# Fitting a nanobody to a HEPN domain-containing protein

We start with a 121-residue nanobody modelled against a HEPN domain-containing protein from Cytophagales, possibly just one domain of it. All structures and binding effects here are computed, and none is measured.

Target sequence: METLQINTTFDKGEEFLAVAHHALNYADQEDTAYMVCTNAKSALSNYLISFLDHYGERVYSEDPEVLLNQCRELSGNYFDLHIHELKRWQNGEIDASINLGKQVVFMAEFARELMVCELI

Starting nanobody: QVQLQESGGGLVQPGGSLRLSCAASGRTDGIKFVSWFRQAPGKEREFVAVAAWYDDIAFYADSVQGRFTVSRDDAKNTVYLQMNSLKPEDTAVYYCAIIAAISEYEARQYWGQGTQVTVSA

Predicted complex (target, then binder):
Amino acid sequence: METLQINTTFDKGEEFLAVAHHALNYADQEDTAYMVCTNAKSALSNYLISFLDHYGERVYSEDPEVLLNQCRELSGNYFDLHIHELKRWQNGEIDASINLGKQVVFMAEFARELMVCELI
Amino acid sequence: QVQLQESGGGLVQPGGSLRLSCAASGRTDGIKFVSWFRQAPGKEREFVAVAAWYDDIAFYADSVQGRFTVSRDDAKNTVYLQMNSLKPEDTAVYYCAIIAAISEYEARQYWGQGTQVTVSA
């Protein structure tokens, strides 16, 4: 196992993802959906930043859409994730939901695995 | 290691349907994600869909949203891509790919050989 490629940004992604997973255990409580969405979004952003940093790319936003576009330009279609609902939530067009939270957790996990595929 | 075998491609008329299969064999216990990609002649390979290997969550490219659906048969370690309302623009070689965890901080990607889908009158 090569752990020397993991940076502080990746570790932050791990921390946010753990919080999002923990929040999912309490899915029927007030504000849980917001906690899942917020922490999963932060995890996604940190993993994408870690990916860009690994390839020496300049990072100038924490917005998942901007980061995904940068990653797509670098590695092609792997980062062509459908983020429409995430964008609507960020813009205040819809409320956080457990379903949205699960979608963003999926995106974060996928980004994580893509990043670690490239660490060898 | 993991071997992937795609099948189910063929010739179909516009509006028709096909179901592609991606059968995984070998060390399948680490598989986390399966993706479908396609490549038309003279074009770059493009994303079609991604799904968790053992979950219901999937995402689709805008061009296929609502027409294509990923499903799976866990007993056969097989993932399917159901393609409905096919258009000539869907003509391409379709590939499945997986991401498999080797360890907590290492993953690898494996690709199938591809299966041809041709949509023409």

Numbering runs sequentially along each chain, without an antibody scheme. The binder's Phe33, in CDR1, and Val50, in CDR2, rest against the target's helical Phe106 and Phe110. From CDR3, Ile99 meets target Phe110 and Leu114, while Tyr105 reaches target Ile6 and Phe10. Binder Lys32 forms a salt bridge with target Glu113. This design is our first lead, and each round mutates whichever design leads at the time.

## Round 1

Judged against the current lead, the pair p.Ala101Val and p.Ala107Ser confers improved predicted binding. Both sit in CDR3. Val101 reaches target Glu113, which the alanine did not reliably touch, and Ser107 trades contact with target Cys117 for a hydrogen bond to that same glutamate. These gains may offset the loss of binder Lys32's salt bridge, though we cannot divide the credit. We carry both forward.

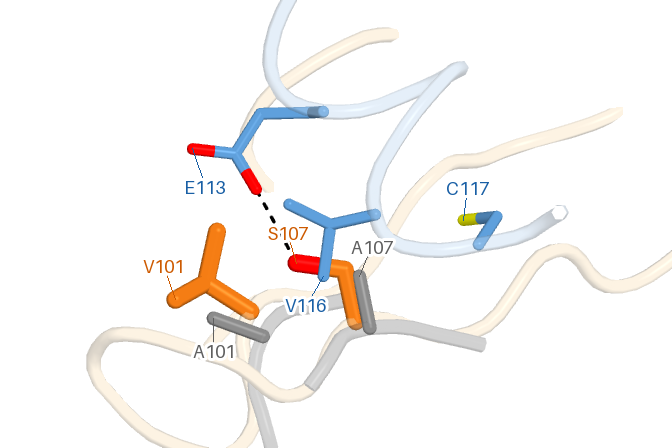
Here are p.Ala107Ser and p.Ala101Val beside target Glu113, Val116 and Cys117, with old side chains gray, new ones orange and target residues blue. Here and below, any dashes link polar atoms that lie close in one sampled model; the description keeps to bonds found in a majority of the models.

## Round 2

In our computational screen, the CDR3 combination p.Ile99Arg, p.Val101Leu and p.Ser107Leu is predicted to weaken binding. Arg99 makes a salt bridge with target Glu113 but gives up the isoleucine's hydrophobic contacts with target Phe110 and Leu114. Neither new leucine keeps hold of Glu113, and the nanobody sits differently. One new charge pair apparently cannot cover those losses.

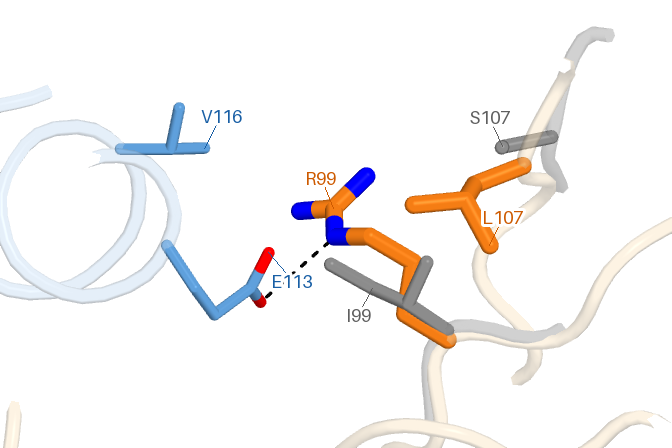
We see p.Ile99Arg and p.Ser107Leu near target Glu113 and Val116, with the old binder laid onto the new pose.

## Round 3

Taken on its own, p.Ser107Asp appears to disfavor binding strongly in the model. Where the binder's serine offers a hydrogen bond to target Glu113, aspartate presents another negative charge. It does touch target Val116, but repulsion between the carboxylates probably outweighs that.

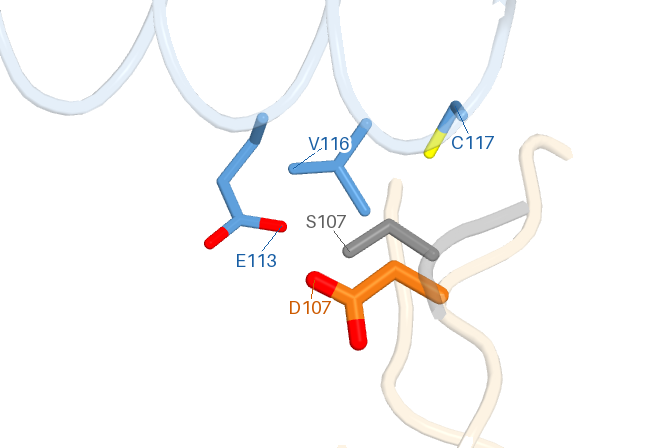
This view shows p.Ser107Asp with target Glu113, Val116 and Cys117.

## Round 4

Of the two, the current lead and the p.Val50Met variant, the better predicted binder is the lead. Methionine at this CDR2 position keeps the valine's contacts with target Phe106 and Phe110 and adds target Leu81. Elsewhere, binder Arg45 loses a hydrogen bond to target Asn77. The contacts offer no clear explanation, but extra reach is no guarantee of a better fit.

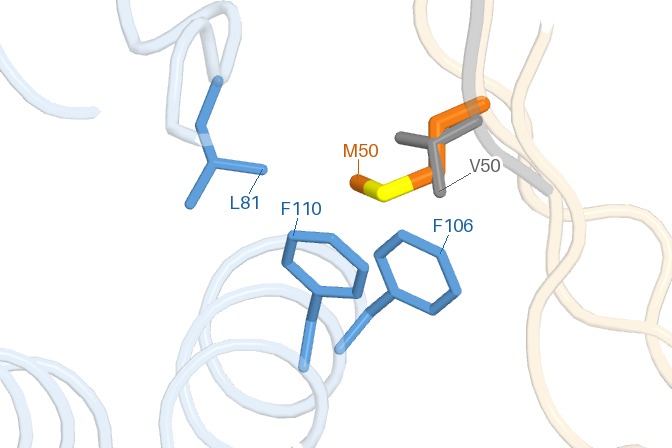
The p.Val50Met mutation appears with target Leu81, Phe106 and Phe110.

## Round 5

The short version for p.Ala52Tyr: better predicted binding. This CDR2 alanine touches only target Phe106. Tyrosine keeps that contact, extends across target Glu109 and hydrogen-bonds to it. A ring tipped with a hydroxyl plausibly suits a spot where an aromatic residue neighbors an acidic one. This mutation comes alone, so it earns the credit and joins the lead.

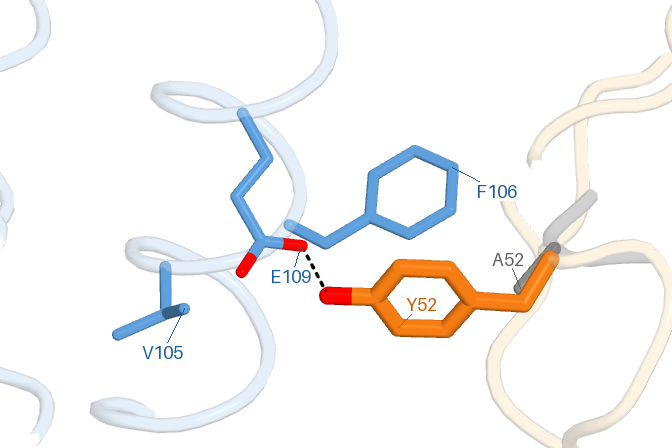
Target Val105, Phe106 and Glu109 are drawn around p.Ala52Tyr.

## Round 6

Judged against the current lead, p.Tyr52Glu with p.Ser107Lys confers sharply diminished predicted binding. The model cannot place the variant reliably, so its contacts are unknown. We are removing the binder's hydrogen-bond donors to target Glu109 and Glu113, and putting an acid where it could repel Glu109. Lysine might seem a natural partner for Glu113, but it does not rescue this pair.

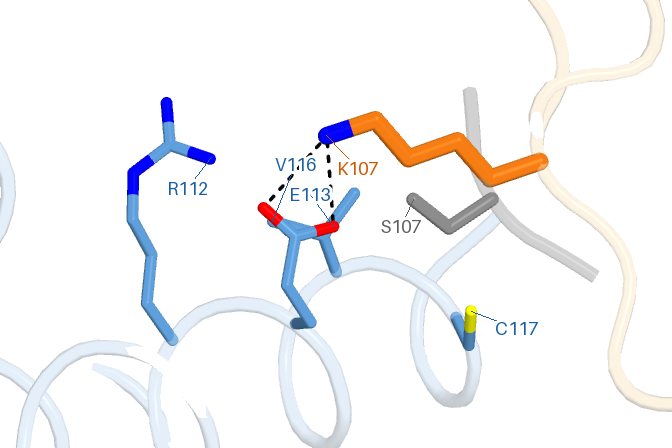
Here is p.Ser107Lys with target Arg112, Glu113, Val116 and Cys117.

## Round 7

In our computational screen, p.Tyr52Phe with p.Ser107His is predicted to weaken binding greatly. Again, no dependable binding arrangement emerges. Phenylalanine lacks the hydroxyl that bonds to target Glu109, and histidine puts a ring where the small serine fits beside target Glu113 and Val116. Either could be responsible.

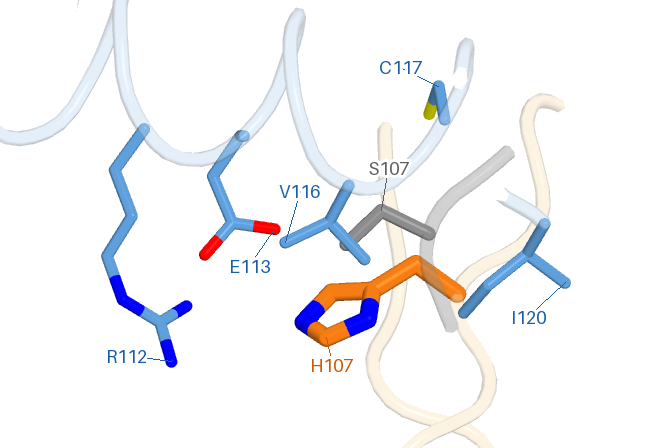
We see p.Ser107His among target Arg112, Glu113, Val116, Cys117 and Ile120.

## Round 8

Taken together, p.Lys32Ser, p.Phe59Arg and p.Glu104Trp appear to disfavor binding heavily in the model, which leaves the variant's placement uncertain. In the lead, binder Lys32 now pairs with target Glu109, Phe59 in CDR2 lies against target Gln103, Phe106 and Met107, and Glu104 in CDR3 has a backbone hydrogen bond to target Arg112. Removing a salt bridge and an aromatic contact together may be too costly.

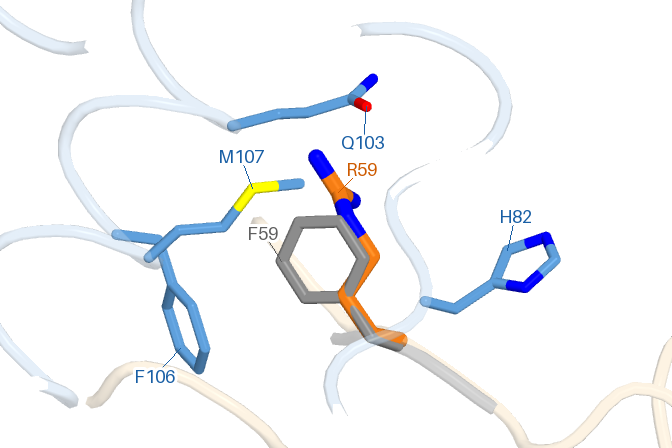
The p.Phe59Arg mutation is shown near target His82, Gln103, Phe106 and Met107, with the variant laid onto the earlier pose.

## Round 9

Of the two, the current lead and the variant carrying p.Ile57Leu, p.Glu104Arg and p.Gln109Arg, the better predicted binder is the variant. In CDR2, Leu57 keeps target Phe106 and exchanges target Lys102 for Gln103. In CDR3, Arg104 retains the backbone bond to target Arg112 and removes an acid from beside target Glu14, although its own charge now lies near Arg112's.

Binder position 109, also in CDR3, leaves target Tyr78 to form a salt bridge with Asp80, on a target loop. Binder Ser35 and Phe37 engage that aspartate too. This cluster is a plausible source of the gain, but no mutation is isolated. All three go forward.

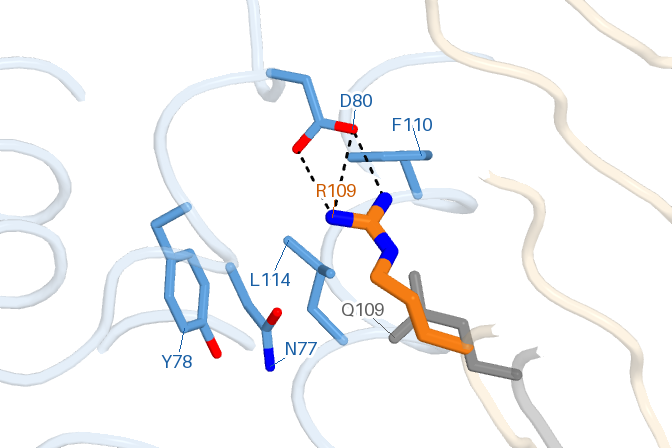
This view shows p.Gln109Arg with target Asn77, Tyr78, Asp80, Phe110 and Leu114.

## Round 10

The short version for p.Lys32Arg with p.Phe59Asp: much worse predicted binding. The nanobody shifts. Arg32 pairs with target Asp31 instead of Glu109, while Asp59 hydrogen-bonds to target His22, abandoning the phenylalanine's contacts with target His82, Gln103 and Phe106. Binder Ser35 and Phe37 also release target Asp80. The new polar contacts seem a poor substitute for the original site.

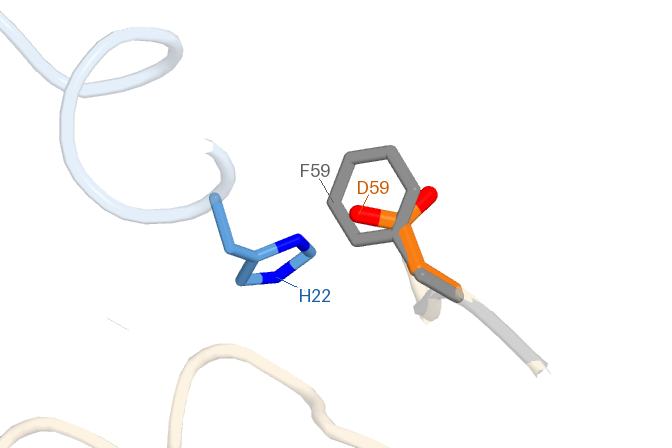
Here is p.Phe59Asp beside target His22, with the old binder laid onto the new pose.

## Round 11

Judged against the current lead, p.Leu57Ile with p.Ser107Ala confers diminished predicted binding. Both restore starting residues. Ile57 keeps target Phe106 and returns from target Gln103 to Lys102. Ala107, having no hydroxyl, loses the hydrogen bond to target Glu113 and only grazes its surroundings. That is the clearer chemical loss, though the isoleucine may contribute.

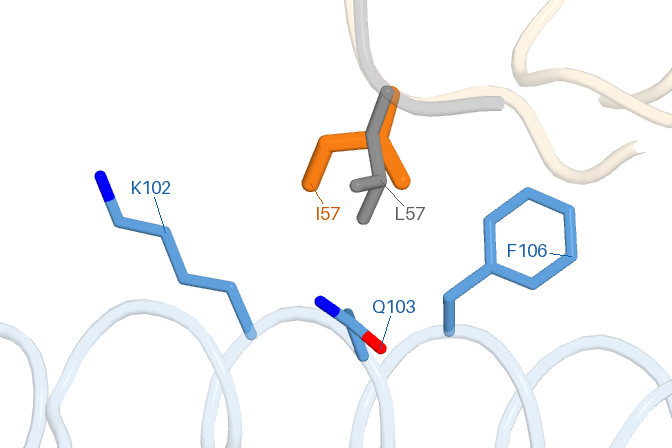
Target Lys102, Gln103 and Phe106 are drawn around p.Leu57Ile.

## Round 12

In our computational screen, the combination p.Tyr52Ala, p.Leu57Ile and p.Arg104Glu is predicted to weaken binding substantially. Ala52 and Ile57 still touch target Phe106, but lose target Glu109 and Gln103, respectively. Glu104 brings negative charge back beside target Glu14, and binder Lys32 loses its salt bridge to Glu109. The result fits the value of Tyr52 in round 5 without isolating it.

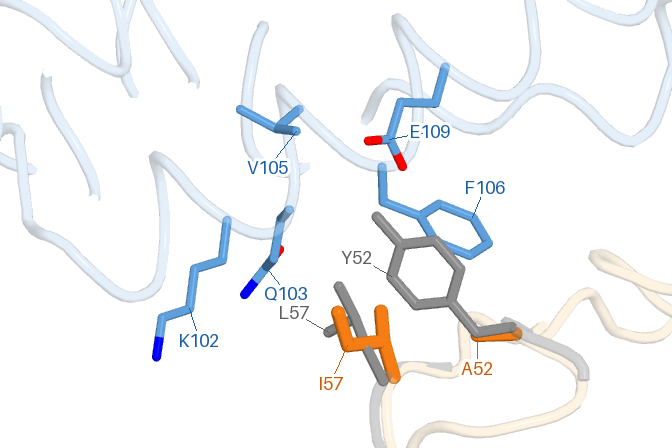
We see p.Leu57Ile and p.Tyr52Ala with target Lys102, Gln103, Val105, Phe106 and Glu109.

## Round 13

Taken as a pair, p.Ile99Asp and p.Arg104Lys appear to disfavor binding strongly in the model, and no trustworthy complex results. Lysine preserves the charge at binder position 104. Aspartate is the likelier problem, since it replaces a hydrophobic side chain lying against target Phe110 and Leu114 and could also repel target Glu113.

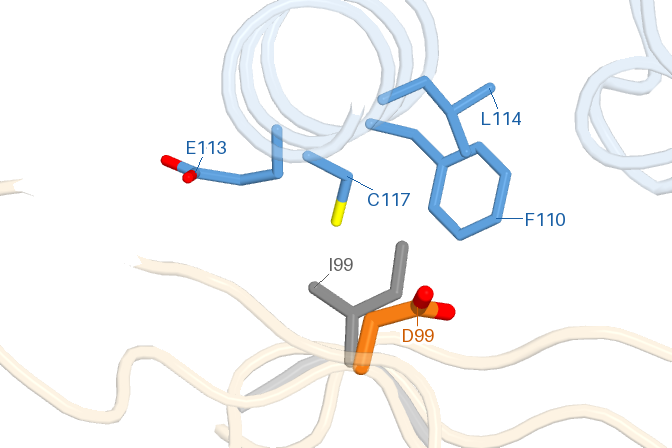
The p.Ile99Asp mutation appears near target Phe110, Glu113, Leu114 and Cys117, with the variant laid onto the earlier pose.

## Round 14

Of the two, the current lead and the p.Ser35Gly variant, the better predicted binder is the lead. Glycine removes the CDR1 hydroxyl that hydrogen-bonds to target Asp80. Binder Phe37 also loses that aspartate, and binder Arg109 switches its salt bridge to target Glu118. This suggests that one small side chain helps organize the whole cluster.

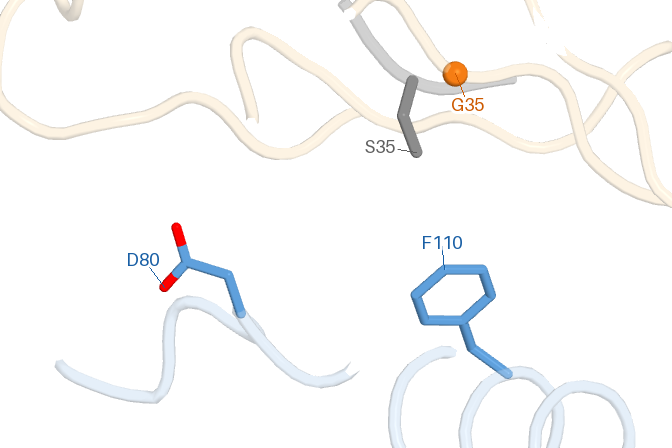
This view shows p.Ser35Gly with target Asp80 and Phe110.

## Round 15

The short version for p.Tyr52Phe, p.Phe59Leu and p.Arg108Val: much worse predicted binding. Phe52 still lies against target Phe106 and Glu109, but without the hydrogen bond. Leu59 keeps target Gln103 and Phe106 while trading His82 for Met107, and binder Ser35 lets go of target Asp80. CDR3 position 108 only brushes target Cys117 either way, so the CDR2 changes are the likelier causes.

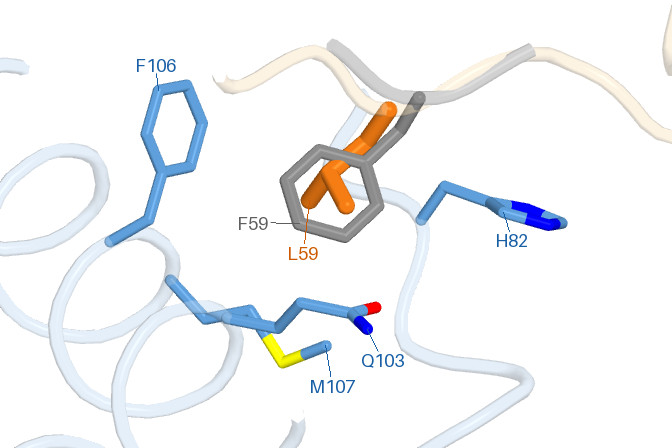
Here is p.Phe59Leu with target His82, Gln103, Phe106 and Met107.

## Round 16

Judged against the current lead, p.Ser107Trp confers greatly diminished predicted binding. Tryptophan spreads over target Glu113, Leu114 and Cys117 and hydrogen-bonds to the Glu113 backbone, replacing the serine's bond to the side chain. Meanwhile, binder Ile99 loses target Leu114, and binder Leu57 loses target Phe106. The bulky ring seems to gain its contacts at the expense of the wider fit.

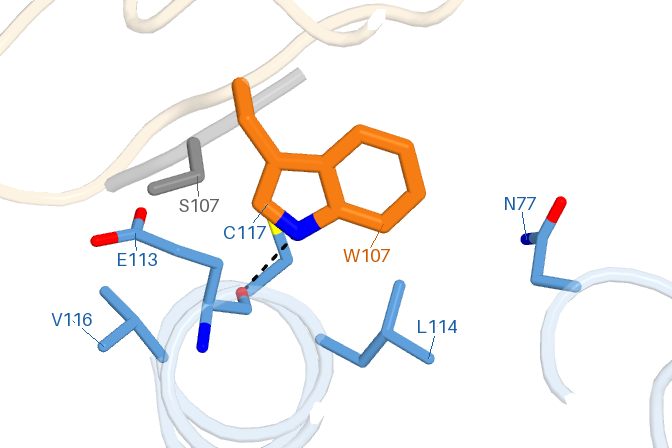
Target Asn77, Glu113, Leu114, Val116 and Cys117 are drawn around p.Ser107Trp.

## Round 17

In our computational screen, the combination p.Phe33Ile, p.Val50Thr and p.Tyr52Phe is predicted to weaken binding severely. The model settles on no convincing placement. All three binder positions touch target Phe106 in the lead, with Phe33 also spanning target Glu109, Phe110 and Glu113. Removing that ring, making position 50 polar and deleting the tyrosine hydroxyl plausibly undermines the center of the interface.

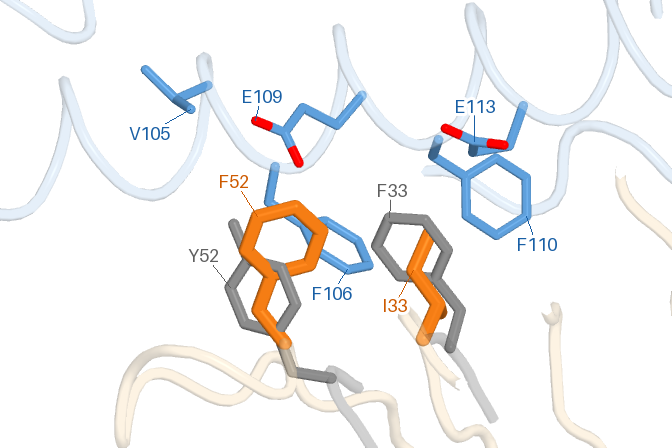
We see p.Phe33Ile and p.Tyr52Phe with target Val105, Phe106, Glu109, Phe110 and Glu113.

## Round 18

Taken together, p.Ile99Val and p.Glu106Ile appear to disfavor binding in the model. Valine, one carbon smaller, only skims target Phe110, Glu113 and Leu114, where isoleucine sits snugly. Binder position 106, in CDR3, makes just glancing contact with target Val116 before and after. The looser fit at position 99 is therefore the more likely explanation.

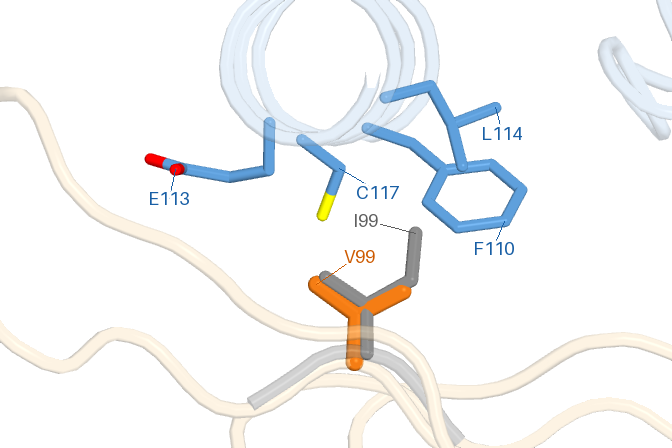
The p.Ile99Val mutation appears with target Phe110, Glu113, Leu114 and Cys117.

## What this target wants

The best design overall comes from round 9 and carries p.Ala52Tyr, p.Ile57Leu, p.Ala101Val, p.Glu104Arg, p.Ala107Ser and p.Gln109Arg. It is predicted to bind far better than the start, with a confidently modelled interface.

Final nanobody: QVQLQESGGGLVQPGGSLRLSCAASGRTDGIKFVSWFRQAPGKEREFVAVAYWYDDLAFYADSVQGRFTVSRDDAKNTVYLQMNSLKPEDTAVYYCAIIAVISRYESRRYWGQGTQVTVSA

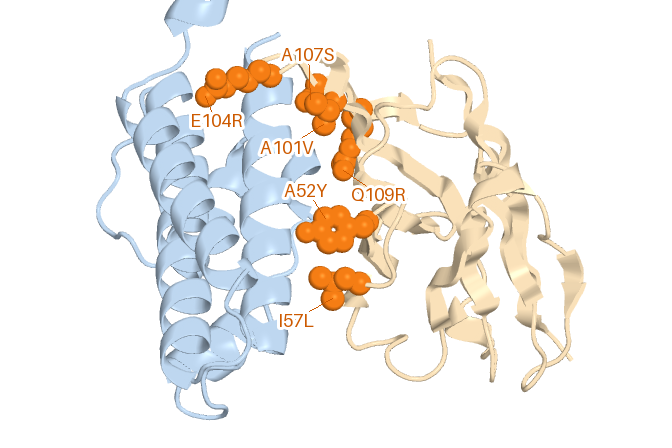
The whole final complex shows the target in pale blue, the binder in pale orange and side chains that differ from the start as orange spheres.

The predictions favor close hydrophobic coverage of target Phe106, Phe110 and Leu114, supplied by the binder's Phe33, Val50, Leu57, Phe59 and Ile99. Around that core, they favor partners for the target's acids. Target Glu109 takes binder Tyr52 and Lys32, target Glu113 takes Ser107 with Val101 alongside, and target Asp80 takes Ser35 and Arg109. Single mutations directly support tyrosine at 52, valine over methionine at 50, and serine at 35 and 107. The other preferences, including arginine at 104, rest on combined changes.

The predictions argue against acids facing target Glu109 or Glu113, bulk at binder position 107, and charged or smaller replacements for binder Phe33, Phe59 and Ile99. What they favor is a snug hydrophobic center, edged with hydroxyls and positive charges that reach the target's carboxylates without crowding their neighbors.